The surface covered by the binder, on a DUF1877 domain-containing protein from Pseudomonadota, brings together helical segments, a strand and neighbouring loops. It presents methionine and aromatic side chains, bordered by polar and largely acidic residues. The binder, a 64-residue minibinder, meets it with its second and third helices.

Target sequence: MSMTLWLNIRDDETYESNGEDHSAVFYLQEPLDALADKLNVTPLSAFYDDTDVRYNMDETGEFDDAEEGWPASAANWFPAEAVLSSVSVILDHLQTNPEALTTTDGWKQEDVIEDLTDFKSELERAAAQSKTVHLCIVM

Starting binder sequence: PPDEVSPDLVRELLAYLEENSPPDDELDQLMIEVMREYLADPGDPDARRRVRYAAFFVLARLAQ

The structures and effects on binding described here are computed, and are best read as plausible estimates rather than measurements.

## Phe57 to Met

Binder Phe57, in the third helix, rests against target Met3, Val53 and Ile137. Introducing Met here is predicted to tighten binding. The methionine keeps the Ile137 contact, and binder Tyr53 gains one with target Met57. A flexible side chain may fit this hydrophobic patch better than a rigid ring. This variant becomes the working design.

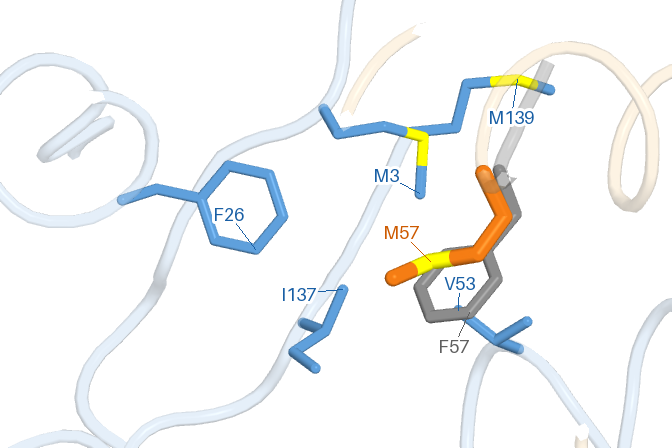
Phe57 to Met beside target Met3, Val53 and Ile137, with the old side chain gray, the new one orange and target residues blue. These views use one predicted model apiece and draw its polar contacts as dashes; the text goes by what most predictions agree on, which may be fewer bonds.

## Glu26 to Asp

Binder Glu26, in the second helix, only grazes target Arg54. Predicted affinity after substitution with Asp is essentially unchanged. The shorter acid makes no lasting contact, suggesting that the original contributes little. Glu26 stays.

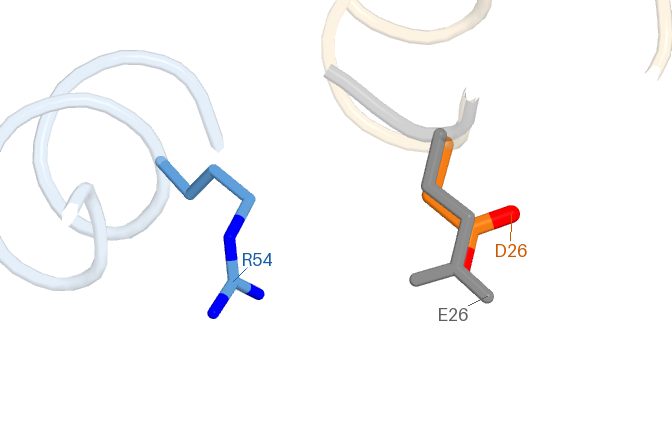
Glu26 to Asp, with target Arg54.

## Val34 to His and Tyr53 to Met

Binder Val34 brushes target Met57 and Glu59, while Tyr53 hydrogen-bonds to target Asn56 and lies against it, Met57 and Met139. With both substitutions, the modelled grip is weaker. Met53 keeps the packing but loses the hydrogen bond, and binder Arg49 loses its bond to the target Asn56 backbone. These losses may explain the result, although His34 could contribute. Neither substitution is kept.

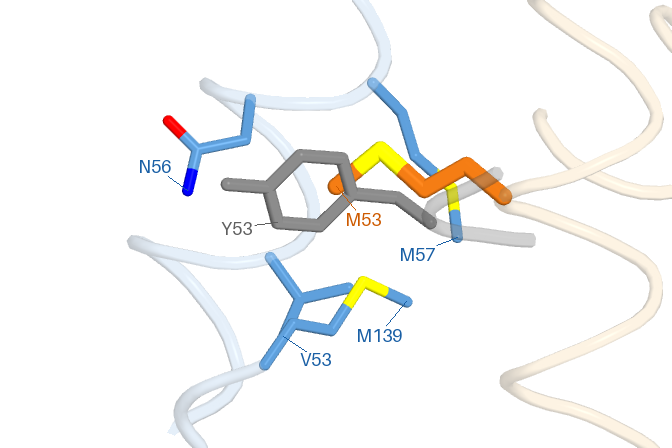
Tyr53 to Met, with target Val53, Asn56, Met57 and Met139.

## Ala54 to Ile

Binder Ala54, in the third helix, lightly touches target Met57. With Ile here, the binder is expected to bind far more loosely. No reliable bound arrangement emerges, perhaps because a bulky, branched side chain lacks room at this position. Ala54 is retained.

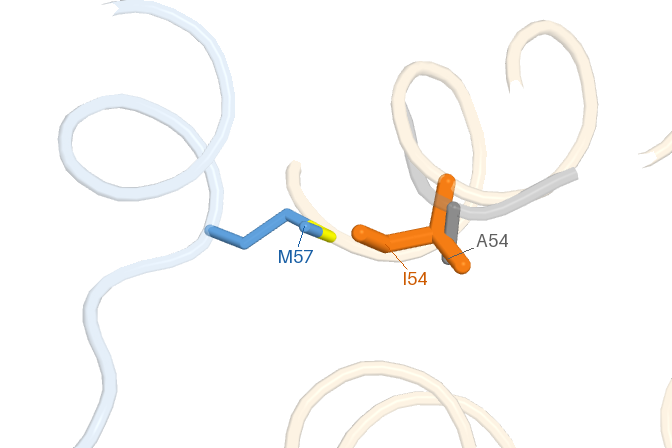
Ala54 to Ile, overlaid on the working design's pose beside target Met57.

## Phe56 to Asn

Binder Phe56, in the third helix, lies against target Met3 and Met139. Its substitution with Asn seems inconsequential for predicted binding. The asparagine still contacts Met139, so the aromatic ring appears dispensable. The working design is unchanged.

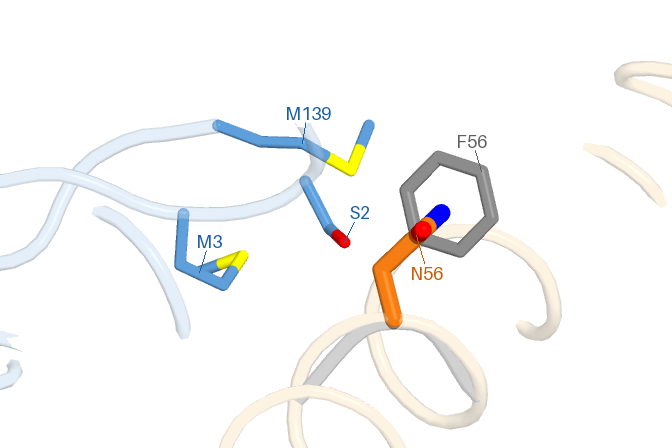
Phe56 to Asn, with target Ser2, Met3 and Met139.

## Glu33 to Arg, Glu37 to Ala, Ala40 to Glu and Phe56 to Asn

In the binder's second helix, Glu33 and Glu37 sit against the similarly charged target Glu59, and Ala40 has no stable contact. Binder Phe56 touches target Met3 and Met139. Together, the substitutions improve computed target engagement.

Arg33 and Ala37 only graze target Glu59, and binder Asn56 meets both methionines. Binder Gln64 gains a hydrogen bond to the target Gln29 backbone and contact with Glu30. Relief of charge repulsion is a plausible cause, since Phe56 to Asn is neutral alone, but the other changes are not isolated. All four are carried forward.

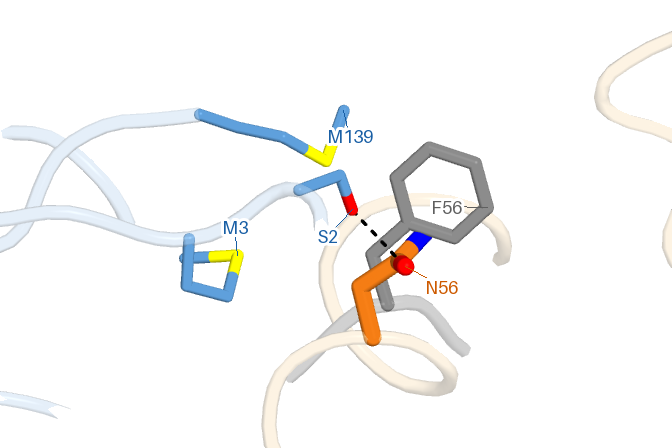
Phe56 to Asn in the combined variant, with target Ser2, Met3 and Met139.

## Pro1 to Ser and Val10 to Ala

Neither Pro1, at the binder's N-terminus, nor Val10, in its first helix, has a steady partner on the target. Built into the working design, these substitutions tighten predicted binding. The new residues also lack such partners, so contacts do not explain the gain. Both are adopted.

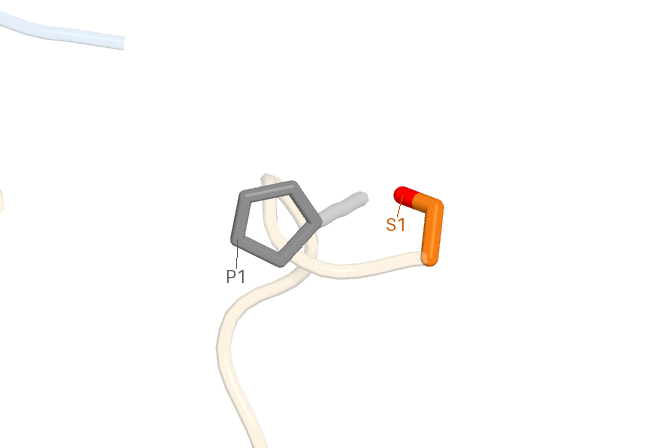
Pro1 to Ser, with the earlier binder overlaid on the new pose and no target residue near enough to draw.

## Leu30 to Phe, Ala54 to Ile, Ala60 to Val and Gln64 to Arg

Binder Leu30 contacts target Arg54 and Met57, Ala54 grazes target Met57, and Ala60 rests on target Phe26 and Tyr27. The binder's terminal Gln64 hydrogen-bonds to the target backbone at Phe26, Tyr27, Gln29 and Glu30. Predicted affinity after these substitutions is greatly reduced.

The binder docks differently, with Phe30 against target Phe26, Tyr27 and Gln29, Val60 against target Met57, and Arg64 disengaged. The larger side chains probably cannot fit the original arrangement, and Ile54 is unfavourable even alone. None is kept.

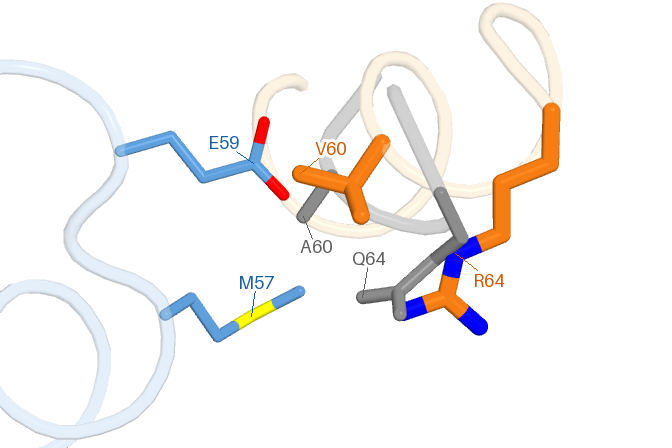
Gln64 to Arg and Ala60 to Val, with target Met57 and Glu59 and the earlier binder overlaid on the new pose.

## Arg50 to Asn and Ala54 to Gly

Binder Arg50 extends across target Met57, Asp58 and Glu59 and hydrogen-bonds to the Asp58 backbone, while binder Ala54 skims the same methionine. With both shortened, the modelled grip is much weaker. Asn50 reaches only target Met57, and hydrogen bonds from binder Tyr53 to target Asn56 and binder Gln64 to target Gln29 disappear. Lost reach and glycine's tendency to destabilise helices may both matter. The variant is set aside.

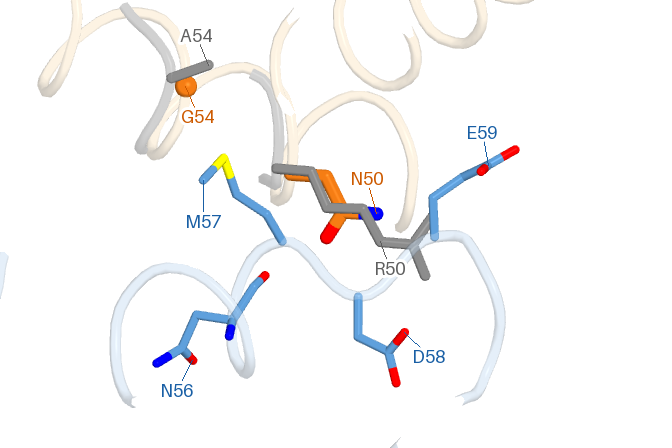
Arg50 to Asn and Ala54 to Gly, with target Asn56, Met57, Asp58 and Glu59.

## Glu26 to Trp, Val34 to Ser, Ala60 to Val and Gln64 to Leu

Binder Glu26 grazes target Arg54, Val34 now rests on target Met57, and Ala60 and Gln64 engage the target helix around Tyr27. After these substitutions, much looser binding is expected. The binder finds no dependable placement. Leucine's side chain cannot make glutamine's hydrogen bonds, and valine may crowd the target's aromatic rings, but the effects cannot be separated. The working design stands.

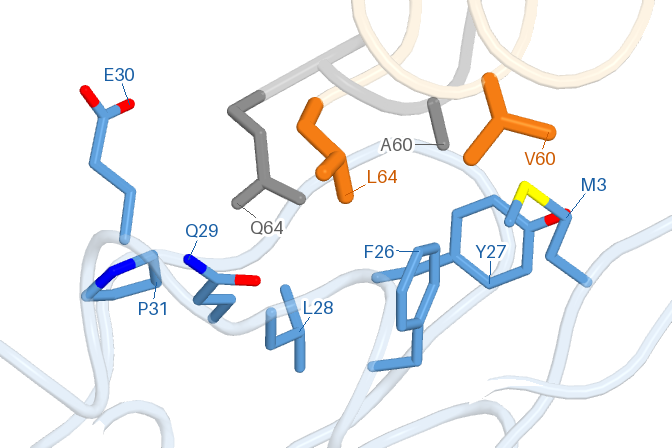
Gln64 to Leu and Ala60 to Val, with target Phe26, Tyr27, Gln29 and Glu30.

## Met57 to Phe

Binder Met57 now contacts target Met3, Val53 and Ile137. Restoring Phe appears strongly unfavourable to predicted binding. The ring meets the same residues, and the binder's C-terminal end gains some packing, but Arg49 and Gln64 lose hydrogen bonds to the backbone of target Asn56 and Gln29, respectively. The ring may shift how the third helix sits, consistent with the earlier preference for methionine, which stays.

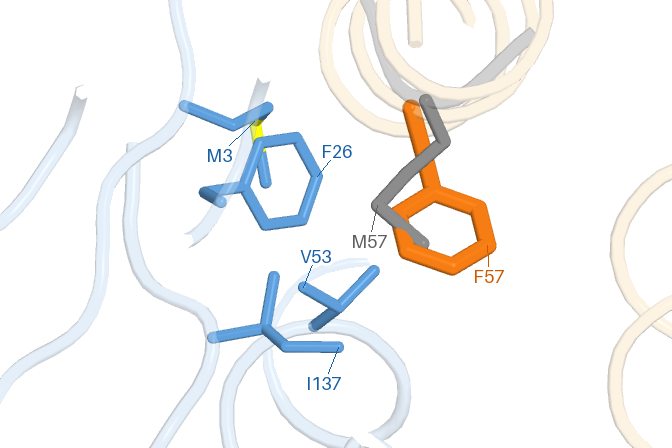
Met57 to Phe, with target Met3, Phe26, Val53 and Ile137.

## Leu27 to Glu, Met31 to Phe, Tyr53 to Arg and Ala60 to Arg

Binder Leu27 lies on target Asp50 and Arg54, Met31 on target Met57, Tyr53 on the patch around target Asn56, and Ala60 on target Phe26 and Tyr27. Placed in the working design, these substitutions sharply loosen predicted binding. No well-defined complex results, possibly because charge and bulk enter closely packed sites, though no single change can be blamed. All are discarded.

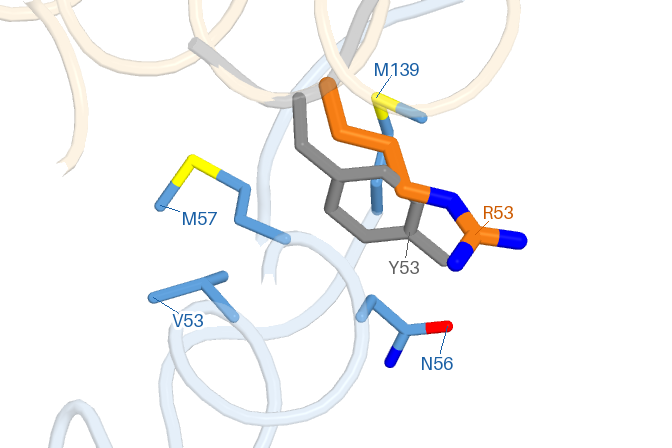
Tyr53 to Arg, overlaid on the working design's pose with target Val53, Asn56, Met57 and Met139.

## Leu27 to Glu

Here only binder Leu27, the second-helix residue against target Asp50 and Arg54, is replaced. Computed affinity falls steeply. The glutamate loses that packing and sits near Asp50, where like charges probably repel. Leu27 is retained.

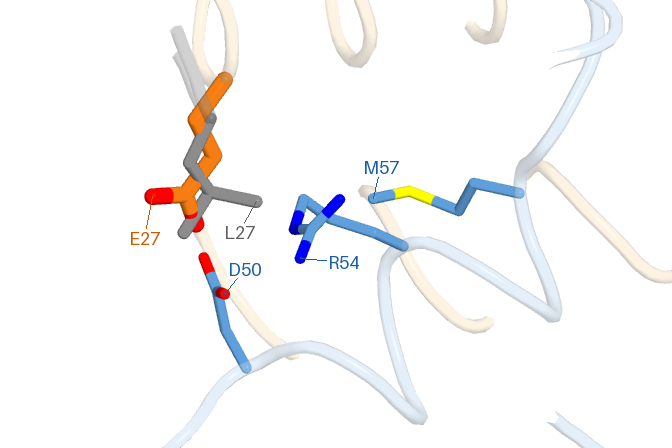
Leu27 to Glu, with target Asp50, Arg54 and Met57.

## Leu30 to Arg

One helical turn along, binder Leu30 rests on target Arg54 and Met57. With Arg here, the binder is predicted to grip less well. The arginine keeps these contacts, forms a salt bridge with target Asp58 and hydrogen-bonds to the Arg54 backbone, but also approaches that residue's positive charge. Repulsion and the cost of partly burying a charge may outweigh the new bonds. Leu30 stays.

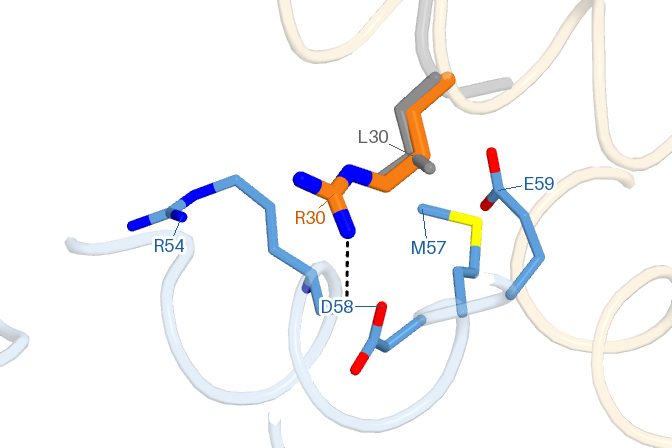
Leu30 to Arg, with target Arg54, Met57, Asp58 and Glu59.

## Met31 to Ile and Asn56 to Phe

Binder Met31 touches target Met57, and binder Asn56 touches target Met3 and Met139. After both substitutions, looser binding is expected. The contact partners are unchanged and offer no explanation. Because Phe and Asn are comparable at position 56 in an earlier background, the branched Ile31 is the likelier cause, though it is untested alone. Neither is adopted.

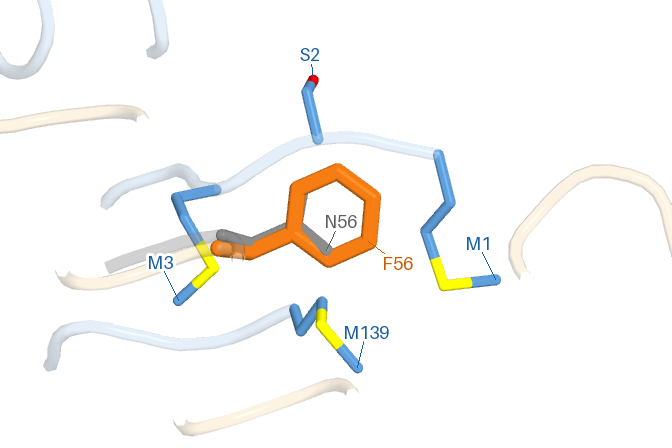
Asn56 to Phe, with target Met1, Ser2, Met3 and Met139.

## Asp46 to Gly

Binder Asp46, early in the third helix, has no persistent target contact. Gly here seems to make little difference to predicted binding. It too leaves the target untouched, as expected of a position outside the interface. Asp46 remains.

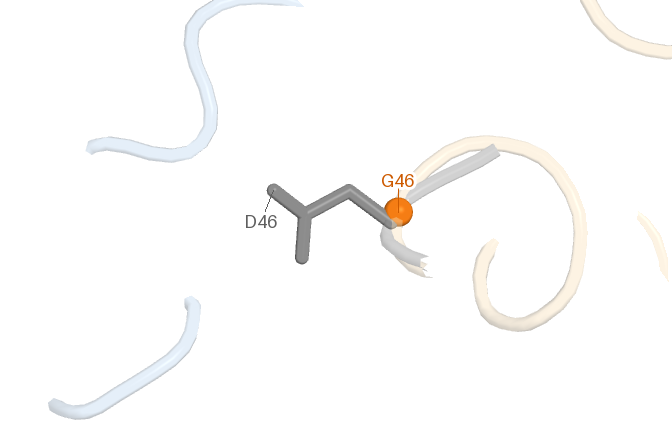
Asp46 to Gly, with no target residue near enough to draw.

## The resulting design and its interface

The best design overall carries Pro1 to Ser, Val10 to Ala, Glu33 to Arg, Glu37 to Ala, Ala40 to Glu, Phe56 to Asn and Phe57 to Met. It is predicted to bind far better than the starting design, through a confidently modelled interface.

Final binder sequence: SPDEVSPDLARELLAYLEENSPPDDELDQLMIRVMRAYLEDPGDPDARRRVRYAANMVLARLAQ

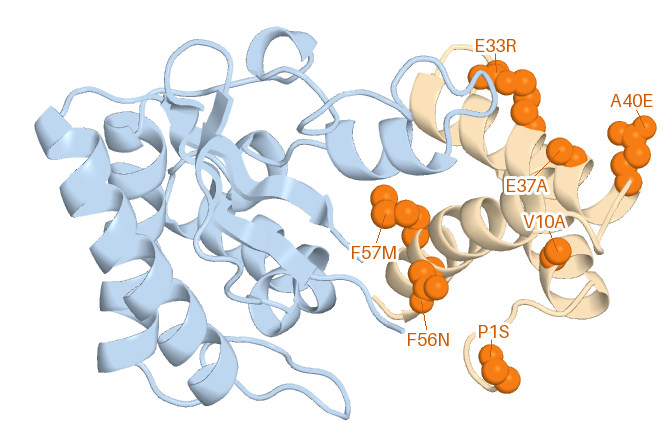
The final complex, with the target pale blue, the binder pale orange and side chains that differ from the start as orange spheres.

On the binder's second helix, the predictions favour hydrophobic side chains: Leu27 against target Asp50 and Arg54, and Leu30, Met31 and Val34 around target Met57. Non-acidic residues appear preferable at binder positions 33 and 37, and Arg33 forms a salt bridge with target Glu59 in the final model.

On the third helix, they favour a flexible methionine at position 57, facing target Met3, Val53 and Ile137. Binder Arg49, Arg50, Tyr53 and the terminal Gln64 supply hydrogen bonds, mostly to the target backbone, while position 56 tolerates Asn or Phe when varied alone. Alanine suits position 54 and probably position 60.

The predictions argue against an acid at binder position 27, arginine at 30, bulk at 54 and phenylalanine at 57. They also discourage replacing Arg50, Tyr53 or Gln64, although that evidence comes only from combined substitutions.